Student: Which surface of the target, an FHA domain-containing protein from Cyanophyceae, does this minibinder cover?

Target sequence: MITLTLLHPLQPVAVQSWEFRDEPIIKIGRATDNEVVLYSAVVSRHHVEIRKSGIDSWEVVNVGSNGTYVDGEAIEKKIALDGMIVRLAKSGPQILLKIESSTNPEQSDAAIDRGRIRRQPKSAKDTLIS

Starting binder: QSLYEAIQEEVEENDLKLVSIKVYPVEEAEKAGLSKEDEKIEKKIVDNGEIVVVLAEDEDGEPGGMLFILVNGRWEWFPFNIKPPQ

A model of the two together, with the target as the first chain:
């Protein structure tokens, strides 16, 4: 499972998150046909892809002319690491990548009639408090 | 740098076509398409109590947003995720 979190432009806080499980390609860009749509004007219509390369592996692949940056350096293709921050364009939005291992069978396997998840997914914070 | 000069510079650098410029009180940021998290933080930074939302389109008609805020006497833009109205 990989979680993409849009970071606030002014503070190190989350704005929005998307969770993906087994999608072979997660498309990120300004065009509305992306899985993650970012409306900032500096974001290319098709900017960056997160491609699944193994059971717990993803790659970050730049496809946008405005460039994709990790640690201030432009990349074309890079193995995604847990905690990696991807910036779209030199001064554009930042996406935090969180990669969760499939070694937790109770949480990683929702295939058994979990299609009845019709409400918001449970928060890890709420689990601890309750 | 004036607000209009800042807007034109960004629009030209990204090969966009200006569609609209709208001004909102920071208290009404949700009407501009900002999320709840974005609007809370902006109140502390906004010198004149207003945000300026610019909508622009690329040559294929795909819209993009820019947000300008007066911060310490300067108009600065930020890459907020502003959903354009349809």
């Amino acid at each position: 499972m990989i979680t993409l979190t849009l970071l606030h432009p002014l503070q190190p806080v989350a704005v929005q998150s998307w969770e993906f499980r087994d999608e072979p390609i997660i498309k990120i860009g300004r065009a509305t046909d992306n899985e993650v749509v970012l409306y900032s004007a500096v974001v290319s219509r098709h900017h960056v892809e997160i491609r699944k390369s193994g059971i717990d592996s993803w790659e970050v692949v730049n496809v946008g002319s405005n460039g994709t940056y990790v640690d201030g350096e432009a990349i074309e293709k890079k193995i995604a690491l847990d905690g990696m921050i991807v910036r779209l364009a030199k001064s554009g939005p930042q996406i935090l990548l969180k990669i969760e291992s499939s070694t937790n069978p109770e949480q990683s396997d929702a295939a058994i009639d979990r299609g009845r998840i019709r409400r918001q997914p449970k928060s890890a914070k709420d689990t601890l408090i309750s | 740098q004036s607000l209009y000069e800042a807007i034109q510079e960004e629009v030209e650098e990204n090969d966009l076509k200006l569609v609209s410029i709208k001004v909102y009180p920071v208290e009404e940021a949700e009407k501009a398409g900002l999320s709840k998290e974005d609007e809370k933080i902006e109140k502390k930074i906004v010198d004149n109590g207003e945000i300026v939302v610019v909508l622009a389109e690329d040559e294929d008609g795909e819209p993009g947003g820019m947000l300008f805020i007066l911060v310490n006497g300067r108009w600065e833009w930020f890459p907020f995720n502003i959903k354009p109205p349809q």

Tutor: Mostly loops, around the target's His8 to Leu10, Arg30, Tyr39 to Arg45, and Gly92 to Pro93. All structures here are modelled, and the binding effects are computed from them rather than measured.

Student: The first candidate changes glycine 64 to tyrosine in binder strand 3, where glycine grazes the target's Arg30, Tyr39 and Ala41. What happens?

Tutor: A large predicted loss. The binder cannot be placed reliably, so new contacts are unknown; perhaps the ring has no room.

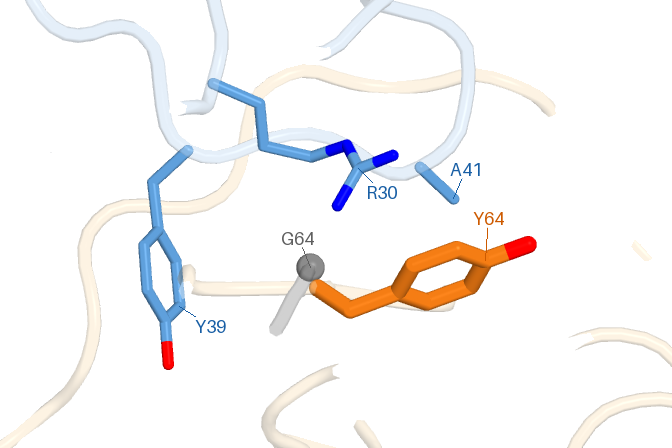
Glycine 64 to tyrosine, with the old residue gray, the new one orange, and target Arg30, Tyr39 and Ala41 blue. Dashes in these pictures mark polar contacts in a single prediction; only those that persist from model to model count as bonds in the text.

Student: And tryptophan 77 to phenylalanine, in strand 4? The tryptophan rests on target Val42.

Tutor: That is far superior by the score and becomes the parent sequence, on which further changes are made. Phenylalanine meets target Val42 and Ser91. The smaller ring may let the binder settle closer: its Glu10, Glu13 and Lys40 gain polar contacts with target Ser91, Lys90 and His8, respectively.

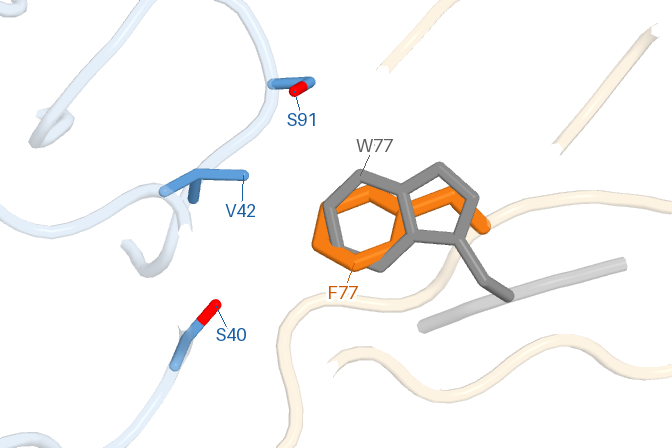
Tryptophan 77 to phenylalanine, with target Ser40, Val42 and Ser91.

Student: What about glycine 64 to alanine, at that glancing contact with target Arg30, Tyr39 and Ala41?

Tutor: It is expected to be a weaker binder than the parent sequence. Alanine presses on target Arg30 and Ala41, the binder shifts, and its Glu13 salt bridge disappears. Even a methyl group seems to crowd this spot.

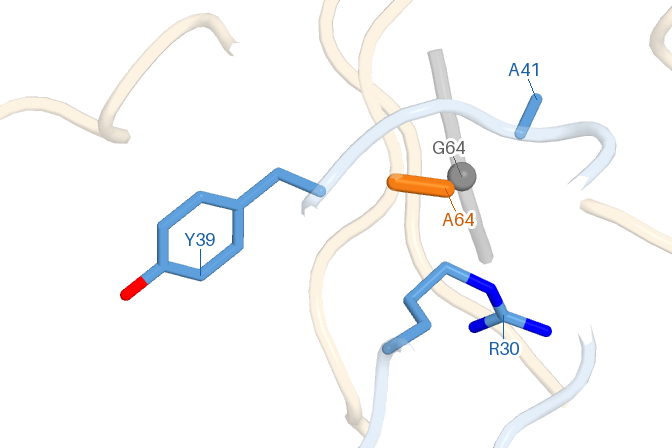
Glycine 64 to alanine, with target Arg30, Tyr39 and Ala41.

Student: Suppose we change glutamate 13 to methionine in helix 1, where it pairs with target Lys90?

Tutor: That is predicted to be very damaging. Methionine only brushes target Ser91 and cannot form the salt bridge, which probably explains the loss.

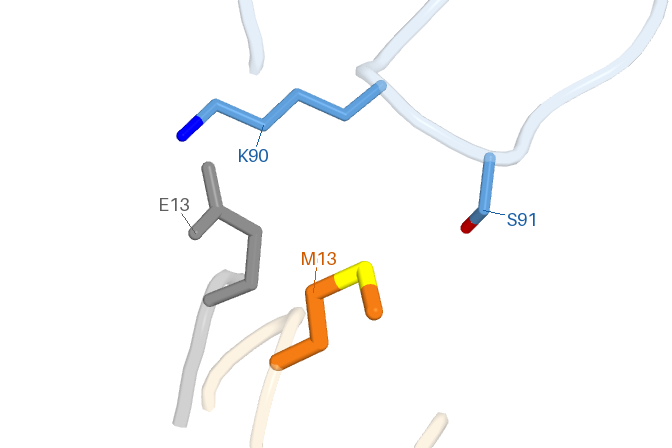
Glutamate 13 to methionine, with target Lys90 and Ser91.

Student: Next come glutamate 42 to methionine in helix 2 and proline 63 to alanine in strand 3. The glutamate hydrogen-bonds to target Gln11, and the proline's backbone to target Arg30.

Tutor: Together they are predicted to be tolerated, with no clear difference, so the parent sequence stays. Methionine grazes target Leu10, while alanine keeps the backbone bond. Gains and losses elsewhere may cancel.

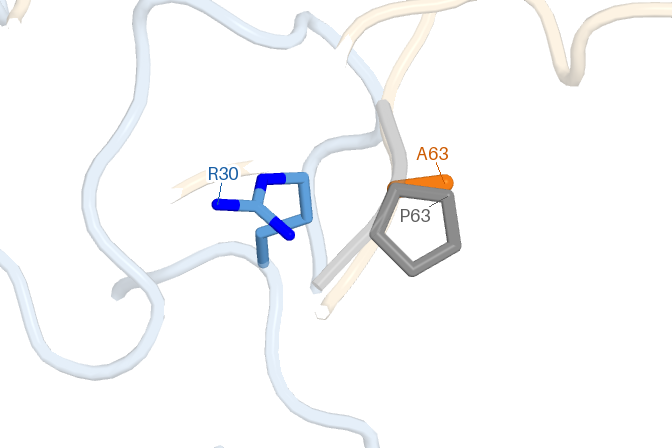
Proline 63 to alanine, with target Arg30.

Student: How does lysine 83 to phenylalanine fare? This loop residue lies against target Tyr39.

Tutor: It is far inferior by the score. The ring hardly reaches that tyrosine, and binder Phe80 loses target Leu10. Lysine's flexible chain may fit where a rigid ring cannot.

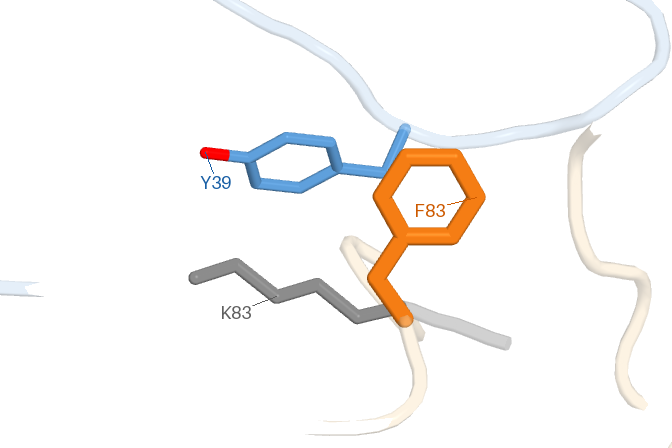
Lysine 83 to phenylalanine, with target Tyr39.

Student: What of glutamate 39 to leucine, in helix 2, with proline 63 to tryptophan? The old residues contact target Val15 and Arg30, respectively.

Tutor: A predicted loss. Leucine finds no steady partner, and tryptophan only skims that arginine, without the backbone bond. Either change could be responsible.

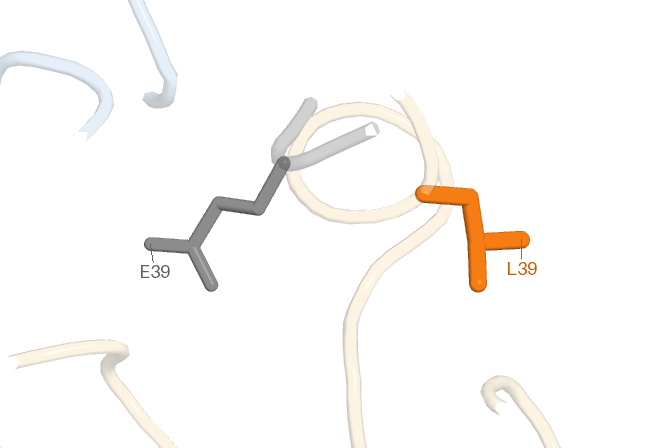
Glutamate 39 to leucine, with the old binder overlaid on the new pose and no target residue near enough to draw.

Student: And aspartate 58 to tryptophan, in strand 2? The aspartate forms salt bridges with target Arg30 and Arg45.

Tutor: Expect a much weaker binder. Tryptophan touches target Arg30, Val43, Ser44 and Asn66 and hydrogen-bonds to Ala41's backbone, but that apparently cannot replace a negative charge between the arginines.

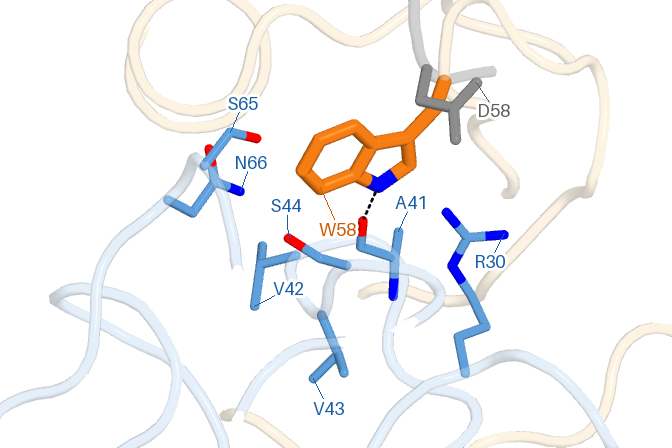
Aspartate 58 to tryptophan, with target Arg30, Ala41, Val43, Ser44 and Asn66.

Student: What about glycine 65 to proline, in strand 3? Its backbone hydrogen-bonds to that of target Ala41.

Tutor: A predicted gain, and the new parent sequence. Proline keeps the bond and leans on target Tyr39, while binder Met66 reaches target Val42. The ring plausibly adds nonpolar contact and steadies the backbone.

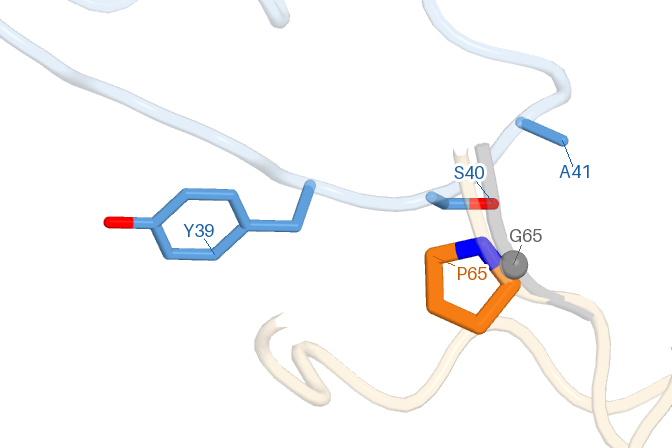
Glycine 65 to proline, with target Tyr39, Ser40 and Ala41.

Student: Then proline 79 to aspartate, in the loop lying against target Pro9, Gly92 and Pro93?

Tutor: The score rates it far inferior. Aspartate hydrogen-bonds to target Ser40 but loses Pro9. Burying a charge in this largely nonpolar patch probably costs more than the bond returns.

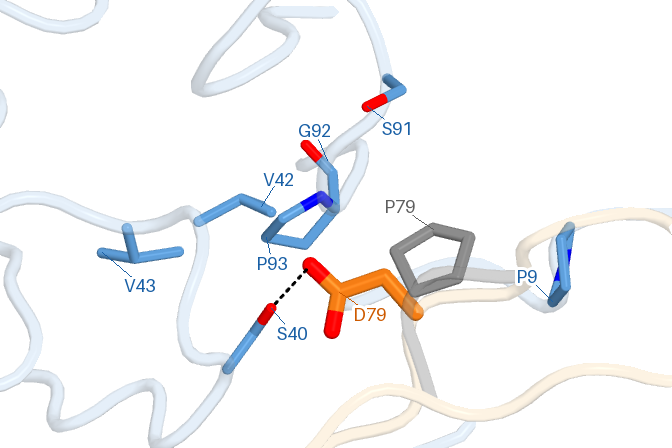
Proline 79 to aspartate, with target Pro9, Ser40, Gly92 and Pro93.

Student: Next door is phenylalanine 78 to histidine. The phenylalanine covers target Pro9 and Leu10.

Tutor: That is predicted to be damaging. Histidine keeps only the leucine contact, and its smaller, more polar ring likely suits these hydrophobic partners less.

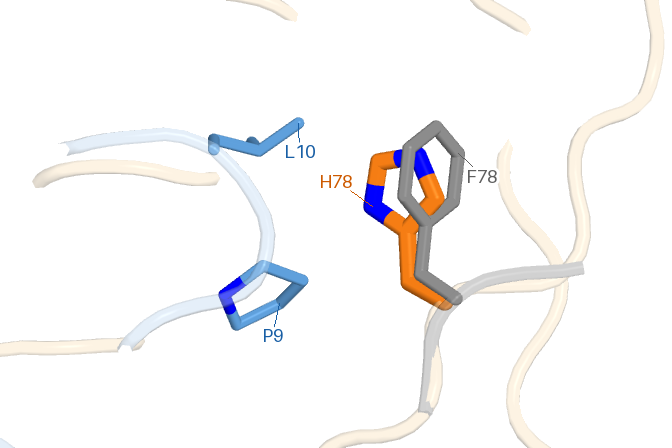
Phenylalanine 78 to histidine, with target Pro9 and Leu10.

Student: How about phenylalanine 77 to lysine, where the ring meets target Val42 and Ser91?

Tutor: The predicted loss is large. Lysine hydrogen-bonds to the serine but leaves the valine, and binder Phe80 slips off target Pro9 and Leu10. Polar bonds seem a poor substitute for the ring's packing.

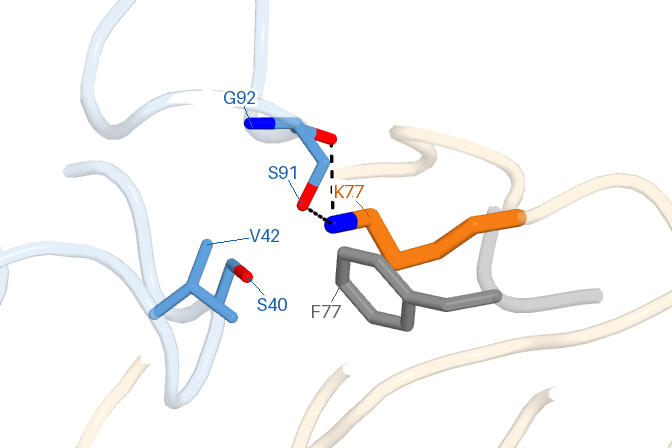
Phenylalanine 77 to lysine, with target Ser40, Val42, Ser91 and Gly92.

Student: And phenylalanine 80 to methionine, in the loop over target His8, Pro9 and Leu10?

Tutor: This candidate is inferior by the score. Methionine holds the histidine and proline but misses the leucine, suggesting that a broad ring spans them better.

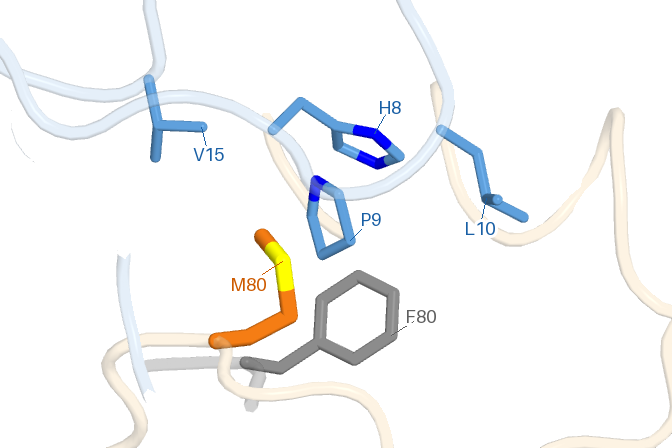
Phenylalanine 80 to methionine, with target His8, Pro9, Leu10 and Val15.

Student: What does glutamate 42 to leucine do? In the current parent sequence, this glutamate just grazes target Leu10.

Tutor: It is predicted to be advantageous and is carried forward. The new side chain touches just as lightly, so the contacts do not explain the gain.

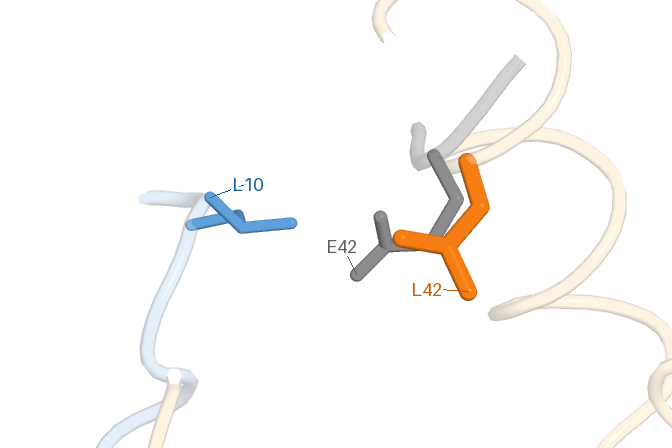
Glutamate 42 to leucine, with target Leu10.

Student: Now asparagine 14 to tyrosine in helix 1, with leucine 70 to lysine in strand 3? The asparagine sits against target Val42 and Asn66; the leucine has no stable target contact.

Tutor: This is expected to be a stronger binder, and both changes join the parent sequence. Tyrosine keeps those partners, adds target Ala89, and hydrogen-bonds to the backbone of target Lys90 and Ser91 and to that serine's side chain. Binder Lys70 has no steady partner. Tyrosine's reach is the likelier cause, though neither change is assessed alone.

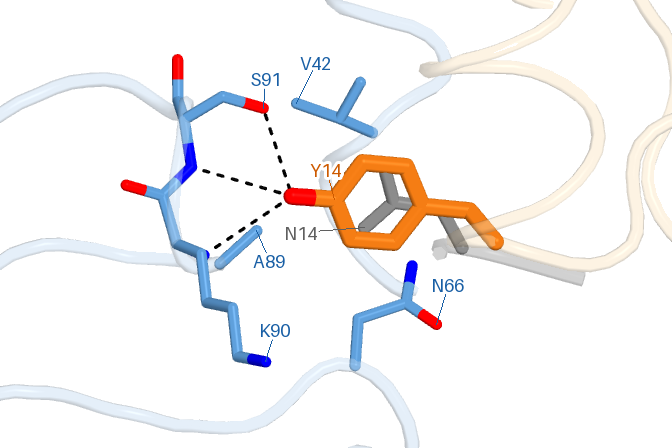
Asparagine 14 to tyrosine, with target Val42, Asn66, Ala89, Lys90 and Ser91.

Student: And phenylalanine 77 to valine, again at the contact with target Val42 and Ser91?

Tutor: That is predicted to be severely damaging. The new side chain loses target Val42 and scarcely reaches Ser91, presumably because it is too short.

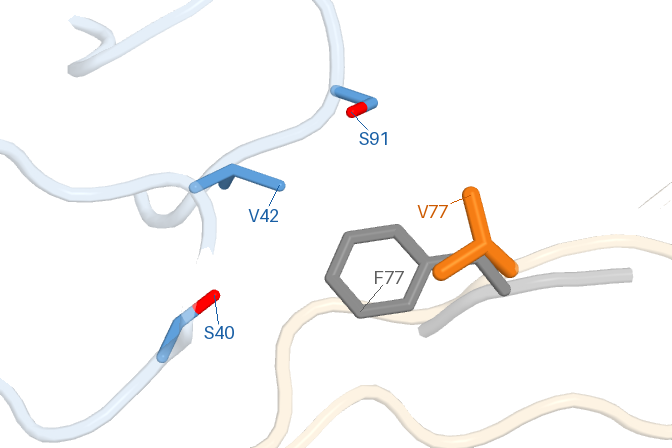
Phenylalanine 77 to valine, with target Ser40, Val42 and Ser91.

Student: Which candidate ranks highest overall?

Tutor: The one carrying Tyr14, Leu42, Pro65, Lys70 and Phe77. It is far superior to the start by the score, and its interface is confidently modelled.

Final binder: QSLYEAIQEEVEEYDLKLVSIKVYPVEEAEKAGLSKEDEKILKKIVDNGEIVVVLAEDEDGEPGPMLFIKVNGRWEFFPFNIKPPQ

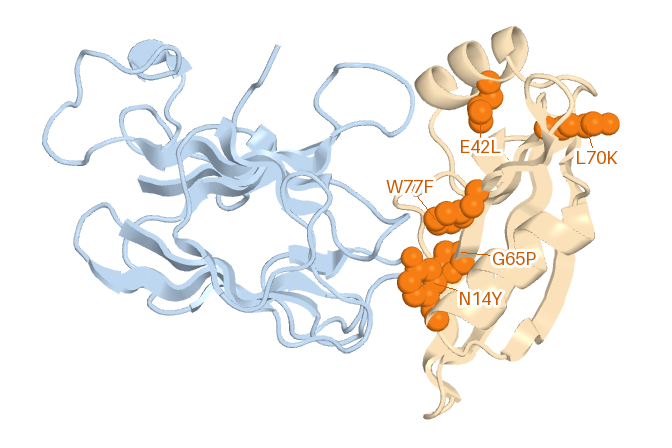
The final complex, with the target pale blue, the binder pale orange, and side chains that differ from the start as orange spheres.

Student: So what does this target want from a binder?

Tutor: The predictions favor nonpolar rings around the target's Pro9 and Leu10, supplied by binder Phe78, Pro79 and Phe80. Against target Val42 and Ser91, they prefer phenylalanine at binder position 77 to tryptophan, valine or lysine. They also favor acids facing the target's basic residues: binder Glu13 for Lys90, and binder Asp58 for Arg30 and Arg45.

Binder Pro65 and Lys83 suit target Tyr39. Leucine is favored at binder position 42, as is Tyr14, at least alongside Lys70. The things to avoid in the binder are added bulk at Gly64, an aromatic ring at 83, and trading salt bridges or snug nonpolar contacts for new hydrogen bonds.